A site that mixes exposed hydrocarbon with charged side chains poses a twofold problem: a binder must cover the nonpolar surface without stripping water from charges for which it offers no partner. The site studied here, on a DUF86 domain-containing protein from Bacteria candidate phyla, was of this kind, with leucine, isoleucine and methionine lying among acidic and basic residues on a largely helical surface. The binder was a 114-residue nanobody (VHH). All structures and binding outcomes were computed, and none was measured.

Target sequence: MRIDRDRLHLLHIRDAIAKIEEYVQDTTFDEFADQGRTYDAIMLQFIVIGEAINDLSSQFKEQHAAVPWHKPVGMRNQIAHGYFDVKPDIVWQTIQENVPELKKHIEGLV

Starting nanobody: QVQLQESGGGLVQAGGSLRLSCAASGSTEGIYLMGWYRQAPGKQREFVAISLKSATFEAGSVKGRFTISRDNAKNTVYLQMNSLEPEDTAVYYCNVHLGSDEYWGQGTQVTVSA

Predicted structure:
Amino acid sequence: MRIDRDRLHLLHIRDAIAKIEEYVQDTTFDEFADQGRTYDAIMLQFIVIGEAINDLSSQFKEQHAAVPWHKPVGMRNQIAHGYFDVKPDIVWQTIQENVPELKKHIEGLV
Amino acid sequence: QVQLQESGGGLVQAGGSLRLSCAASGSTEGIYLMGWYRQAPGKQREFVAISLKSATFEAGSVKGRFTISRDNAKNTVYLQMNSLEPEDTAVYYCNVHLGSDEYWGQGTQVTVSA
Repeated sequence: MRIDRDRLHLLHIRDAIAKIEEYVQDTTFDEFADQGRTYDAIMLQFIVIGEAINDLSSQFKEQHAAVPWHKPVGMRNQIAHGYFDVKPDIVWQTIQENVPELKKHIEGLV
Repeated sequence: QVQLQESGGGLVQAGGSLRLSCAASGSTEGIYLMGWYRQAPGKQREFVAISLKSATFEAGSVKGRFTISRDNAKNTVYLQMNSLEPEDTAVYYCNVHLGSDEYWGQGTQVTVSA
């Protein structure tokens, strides 16, 4: 079996998405917005996702330009540069709306 | 295949500083994430900080007080802990990811007295 570095990064993205889904399972927005352990665990996964996307080859991302690679990288940058400035309702909206979209793309590529 | 050794824990007074180290040995080529978690008695293990290739992230509860860094030549990650509080008392665990595999150290105790 050939080793594919882009595939390894995709698996990291898939696994991070699965962790986000696990952490929000049975979590209300109010519990999430308290910015405790669950909030920080999810913020970590957004950092992992953005970093893994940055590690994908330029050729791979060009071949799959339908994937909105810039959105998760943008979220990672916001968290890295201004953790306390990131609003919980924006993160929650990202989890509910953008994470499922990214999941569908990633599952088609792994 | 990867062995982790934490060090640098101990007893310190509130307001003090400690620097934790975690050295990875064995088959370390391709390590992409090194980080720290902690577990206080009776609590769940919680995220503290990670270092990736081009990014670091510290948990909100420790931002501004703890700083993660790594020396890739030595496969070693560090946690500089400043302005320590009694609530930081925990066993601190090193965590390393290599491909899909995850490795944990045995932990080092940090105790912060009032």

Residues were numbered sequentially along each chain, not by an antibody scheme. In the starting model, the binder's second complementarity-determining region (CDR2) covered a nonpolar patch around target Leu44 and Ile47 and hydrogen bonded to target Glu51. CDR1 and CDR3 met target His12, while the framework contacted target Arg37, Asp40, Leu44, Tyr83 and Phe84. Each variant introduced two binder mutations into the current lead, the best design up to that point.

## Variant 1

Ser54→Glu with Gly99→Tyr was evaluated for its effect on binding, and the prediction was unfavorable. In the starting binder, Ser54 of CDR2 hydrogen bonded to target Glu51, and the backbone of Gly99 in CDR3 bonded to target His12. The variant could not be placed reliably. Repulsion between neighboring carboxylates, or the loss of glycine's flexibility, may have been responsible.

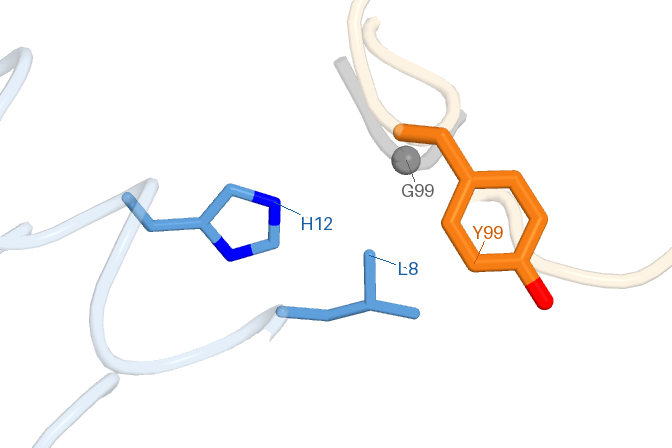
Gly99→Tyr overlaid on the earlier design's pose near target Leu8 and His12, with the old side chain gray, the new one orange and target residues blue. In every panel, a dashed line is a polar contact in that particular model; a bond that most other predictions lack is treated as absent in the text.

## Variant 2

Lys53→Gln with Ser54→Val, both in CDR2, merited a look because it impaired predicted binding. Binder Lys53 had only grazed target Glu51 and Asp55, and valine lacked the hydroxyl that Ser54 had offered Glu51. Removing a positive charge beside these acids could have been costly, but no dependable complex emerged to show the cause.

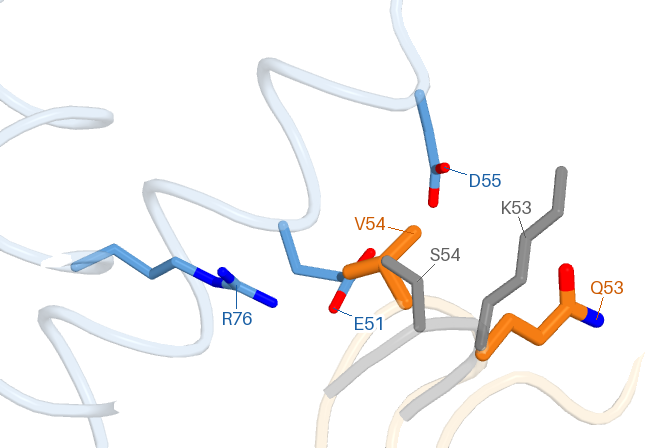
Ser54→Val and Lys53→Gln overlaid on the earlier pose, with target Glu51, Asp55 and Arg76.

## Variant 3

The pair modeled here was Leu33→Ala and Phe57→Tyr, and it appeared to impair binding. Binder Leu33 in CDR1 had made marginal contact with target Val48, whereas Phe57 in CDR2 had nestled against target Met43, Leu44, Ile47, Ile79 and Tyr83. The new contacts were uncertain, although a hydroxyl might have been poorly accommodated in so nonpolar a patch.

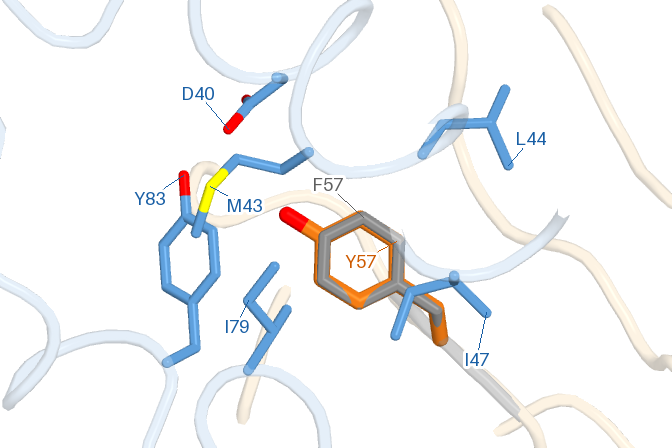
Phe57→Tyr overlaid on the earlier pose, with target Asp40, Met43, Leu44, Ile47, Ile79 and Tyr83.

## Variant 4

With Leu52→Phe and Lys53→Gly in CDR2, binding was predicted to be poorer. Binder Leu52 had rested on target Ile47 and Glu51, with Lys53 at the edge of the interface. No convincing binding mode was found, perhaps because the ring fitted badly or glycine loosened the loop. The starting design remained the current lead.

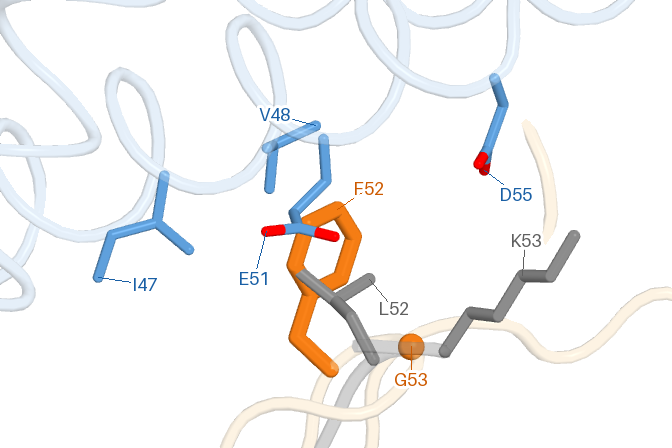
Leu52→Phe and Lys53→Gly, with target Ile47, Val48, Glu51 and Asp55.

## Variant 5

When the binder took on Ser54→Arg and Ser100→Leu, its predicted engagement with the target was greatly enhanced. Arg54 hydrogen bonded to target Glu51 through its backbone and added a salt bridge to target Asp55. In CDR3, where Ser100 had made no consistent contact, Leu100 lay against target Leu8 and Leu11. Framework residues Gln44 and Phe47 also gained packing against target Arg37 and Asp40, respectively.

Charge pairing and the burial of nonpolar surface were both plausible contributors, but their shares could not be separated. This variant became the current lead.

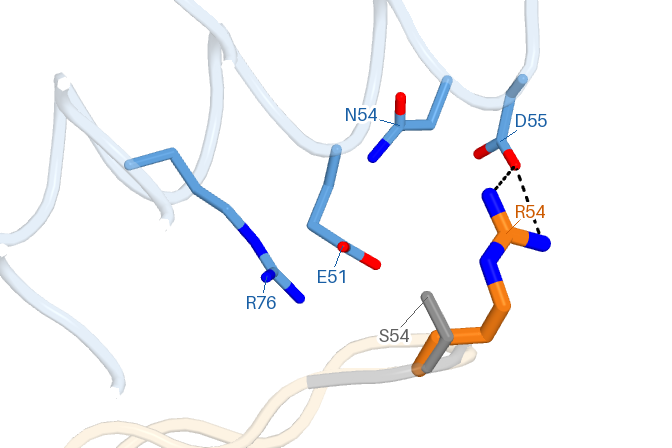
Ser54→Arg, with target Glu51, Asn54, Asp55 and Arg76.

## Variant 6

Upon introduction of Phe57→Leu and Ala59→Leu, recognition of the target was predicted to deteriorate sharply. Within CDR2, Phe57 had covered the nonpolar patch and Ala59 had sat against target Asp40. The variant had no well-defined pose. One possible explanation was crowding of that carboxylate when a methyl group gave way to a much larger side chain.

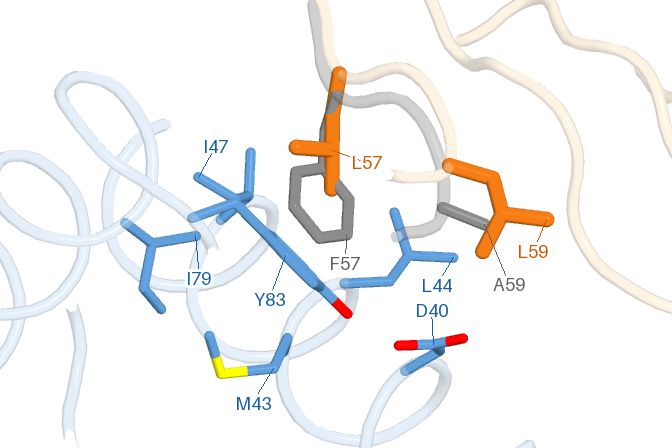
Phe57→Leu and Ala59→Leu, with target Asp40, Met43, Leu44, Ile47, Ile79 and Tyr83.

## Variant 7

Tyr32→Leu with Phe57→Tyr was assessed, and the computed effect on binding was strongly unfavorable. Binder Tyr32 in CDR1 had both packed against and hydrogen bonded to target His12, a dual role unavailable to a leucine side chain. Tyrosine at position 57 again added polarity to the residue covering the nonpolar patch. Without a trustworthy complex, neither mutation could be singled out.

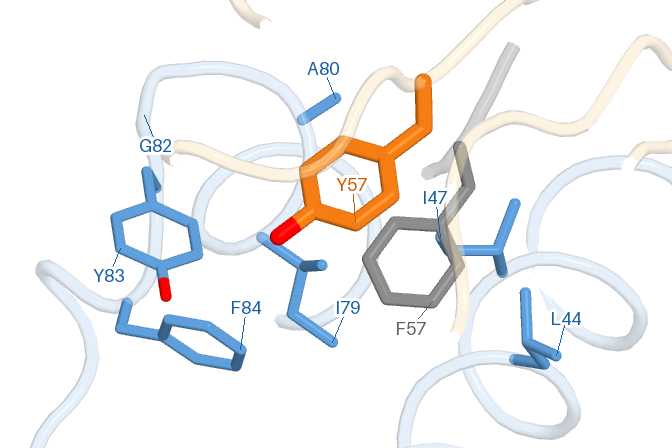
Phe57→Tyr, with target Leu44, Ile47, Ile79, Ala80, Gly82, Tyr83 and Phe84.

## Variant 8

Phe57→Lys and His97→Asp were modeled together and appeared to impair binding severely. His97 in CDR3 had only brushed target Lys19, while Phe57 had been extensively packed. The variant's placement was unresolved, but the cost of desolvating a lysine among target Met43, Leu44 and Ile47 offered a reasonable explanation.

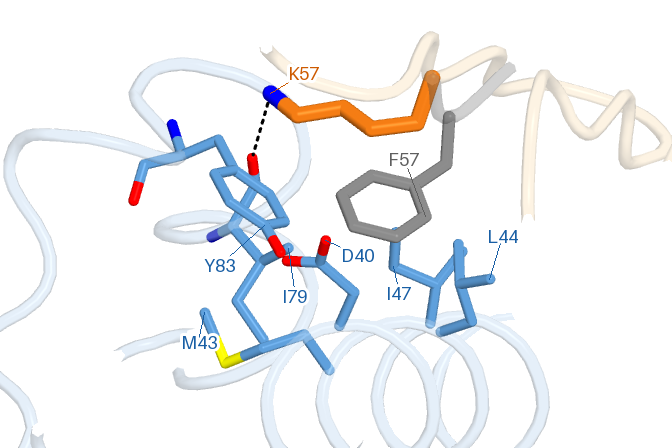
Phe57→Lys, with target Asp40, Met43, Leu44, Ile47, Ile79 and Tyr83.

## Variant 9

With Phe57→Leu and Leu100→Thr, binding was expected to be comparable to that of the current lead. Binder Leu57 kept contact with target Met43, Leu44, Ile47 and Tyr83 but not Ile79. Thr100 gave up the packing against target Leu8 and Leu11, and binder Leu52 gained contact with target Val48.

An aromatic ring thus seemed dispensable at position 57, which cast suspicion on Ala59→Leu in variant 6. Either the Leu100 contact mattered little or its loss was offset. Neither mutation was carried forward.

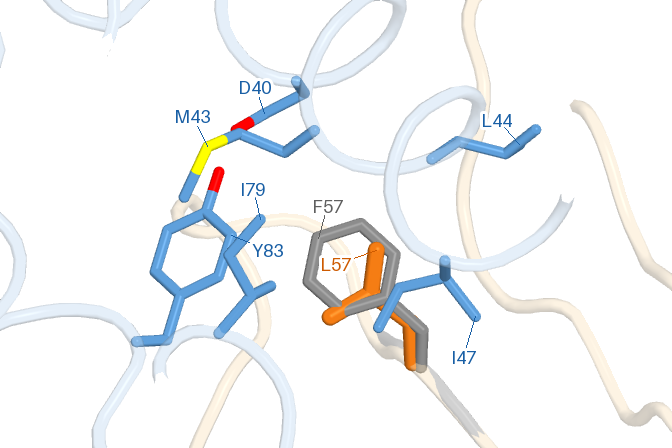
Phe57→Leu, with target Asp40, Met43, Leu44, Ile47, Ile79 and Tyr83.

## Variant 10

When the binder acquired Tyr32→Gln and Leu100→Phe, its modeled engagement was markedly impaired. Tyr32 had packed against and bonded to target His12, and Leu100 had met target Leu8 and Leu11. No reliable arrangement replaced these contacts. Glutamine could still hydrogen bond and phenylalanine was still hydrophobic, so side-chain shape may have mattered at either position.

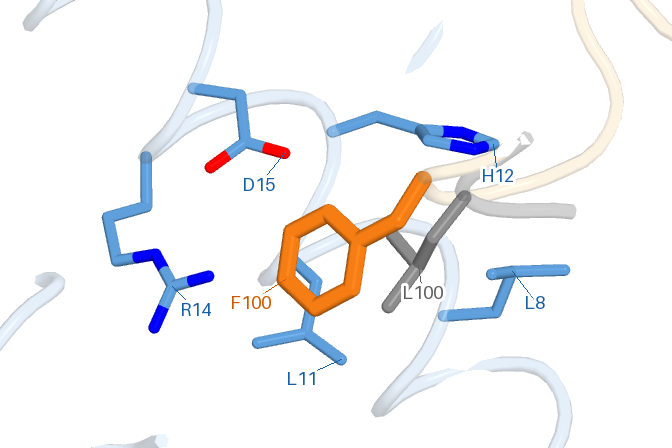
Leu100→Phe overlaid on the earlier pose, with target Leu8, Leu11, His12, Arg14 and Asp15.

## Variant 11

After Tyr32→Asp and Leu100→Tyr, predicted recognition deteriorated greatly. The same contacts with target His12, Leu8 and Leu11 were at stake, and the binder's position was again uncertain. Loss of Tyr32 was common to this variant and to variants 7 and 10, although a bulky ring at position 100 remained another possible cause.

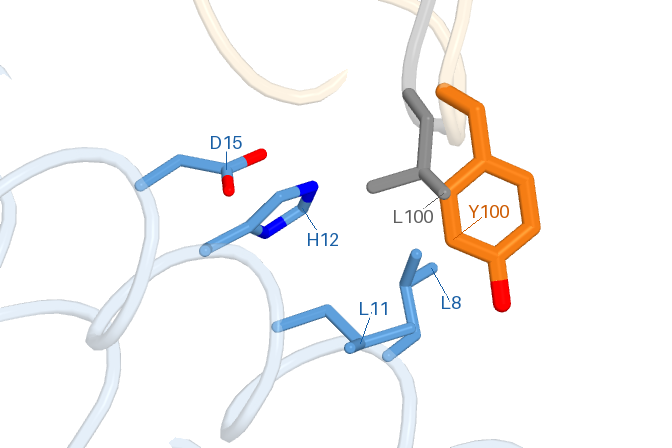
Leu100→Tyr overlaid on the earlier pose, with target Leu8, Leu11, His12 and Asp15.

## Variant 12

Phe57→Ile with Leu98→Val was evaluated, and the predicted effect on binding was favorable. Binder Ile57 retained target Met43, Leu44, Ile47 and Tyr83 as partners while losing Ile79. Position 98 in CDR3 made no persistent target contact before or after. Elsewhere, binder Tyr32 and Leu52 both gained packing against target Val48.

A compact, branched residue at position 57 may have let neighboring surfaces settle together, though an indirect effect of Val98 could not be excluded. Both mutations entered the current lead.

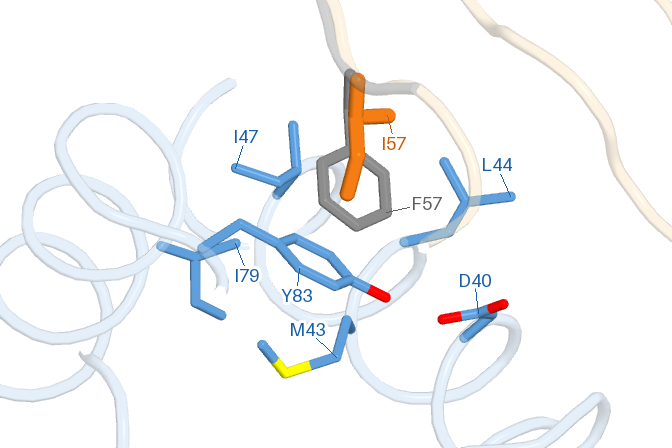
Phe57→Ile, with target Asp40, Met43, Leu44, Ile47, Ile79 and Tyr83.

## Variant 13

Tyr32→Ser with Ala55→Asn was of interest because it greatly weakened predicted binding. Binder Tyr32 had lain against target His12 and Val48 and hydrogen bonded to the Val48 backbone, while Ala55 in CDR2 had abutted target Glu51. No credible pose was obtained. Serine was probably too short to span the tyrosine's contacts, and asparagine may have crowded Glu51.

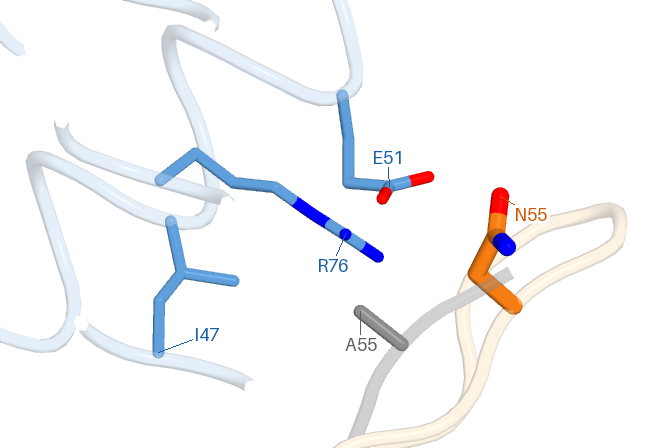
Ala55→Asn, with target Ile47, Glu51 and Arg76.

## Variant 14

The modeled combination of Tyr32→His and Arg54→Lys appeared to impair binding substantially. Besides its salt bridge to target Asp55, binder Arg54 had bonded through its backbone to target Glu51 and Arg76, and had hydrogen bonded to the Glu51 backbone. The variant's contacts could not be established. Keeping a positive charge here, and an aromatic ring at the position facing target His12 and Val48, was not sufficient.

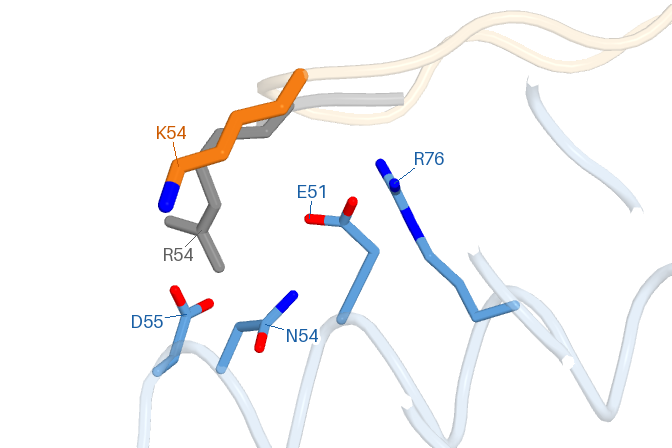
Arg54→Lys, with target Glu51, Asn54, Asp55 and Arg76.

## Variant 15

With Leu33→Phe and Arg54→Tyr, binding was computed to be far poorer. Tyrosine could not reproduce the salt bridge to target Asp55, and phenylalanine enlarged a CDR1 residue that had scarcely reached target Val48. Either ring might have been difficult to accommodate, but the predicted complex was too uncertain to tell.

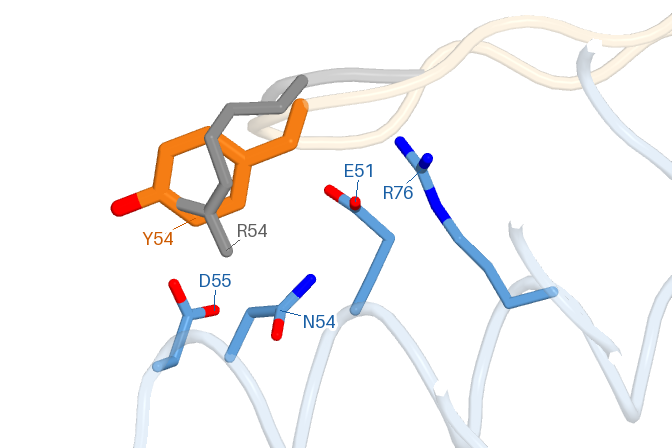
Arg54→Tyr overlaid on the earlier pose, with target Glu51, Asn54, Asp55 and Arg76.

## Variant 16

When the binder took on Ile50→Ala and Arg54→Ile, its predicted engagement was enhanced. In CDR2, Ala50 kept only a trace of the packing that Ile50 had made against target Leu44. Ile54 preserved the backbone hydrogen bond to target Glu51 but lost arginine's other bonds, including the salt bridge. Binder Leu52 gained packing against target Ile47, while Tyr32 lost its packing against target Val48.

These contacts did not readily explain the improvement, but they indicated that the salt bridge was dispensable in this background. Both mutations were retained.

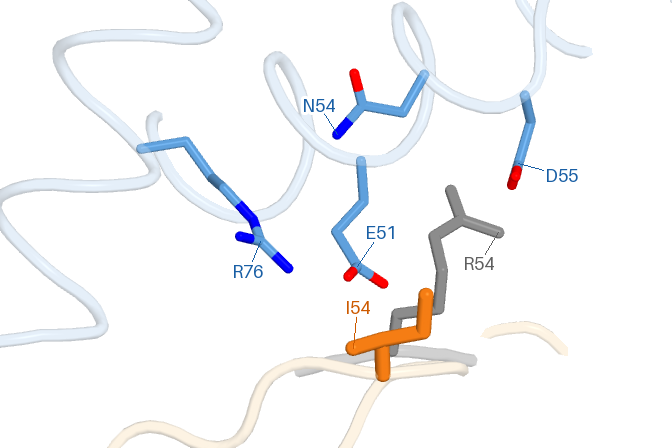
Arg54→Ile, with target Glu51, Asn54, Asp55 and Arg76.

## Final design and target preferences

Variant 16 was the best design overall, differing from the start by Ile50→Ala, Ser54→Ile, Phe57→Ile, Leu98→Val and Ser100→Leu. Its predicted binding was far better than that of the starting nanobody, and its interface was modeled with confidence.

Final nanobody: QVQLQESGGGLVQAGGSLRLSCAASGSTEGIYLMGWYRQAPGKQREFVAASLKIATIEAGSVKGRFTISRDNAKNTVYLQMNSLEPEDTAVYYCNVHVGLDEYWGQGTQVTVSA

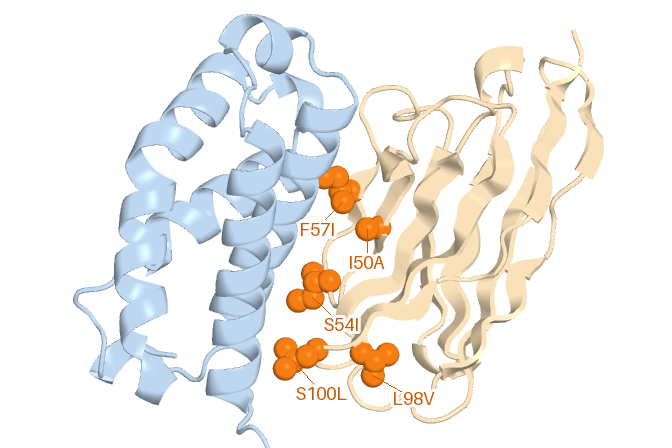
The final complex, with the target pale blue, the binder pale orange and side chains that differ from the start shown as orange spheres.

Because mutations came in pairs, preferences at single positions remained inferences. The predictions favored a nonpolar residue at binder position 57, isoleucine in the best design, against target Met43, Leu44, Ile47 and Tyr83, with binder Leu52 covering target Ile47, Val48 and Glu51. They also favored keeping Tyr32 against target His12, since every variant that replaced it fared far worse. Leu100 extended the interface to target Leu8 and Leu11, although threonine was tolerated in one pairing.

Polar recognition relied largely on the binder's backbone, with positions 53 to 55 bonding to target Glu51, Gly60 to target Asp40 and Gly99 to target His12. Position 54 followed no simple side-chain rule, as arginine and isoleucine appeared in improved variants but lysine and valine in poorer ones. In the framework, Gln44 and Glu46 met target Arg37, Phe47 met target Asp40 and Leu44, and Lys63 met target Tyr83 and Phe84.

The predictions further favored keeping binder Leu33 and Lys53 and leaving positions 55, 59 and 99 small. They disfavored variants with a hydroxyl or charge at position 57, an acid at 54, or an aromatic ring at 33, 52, 54 or 100.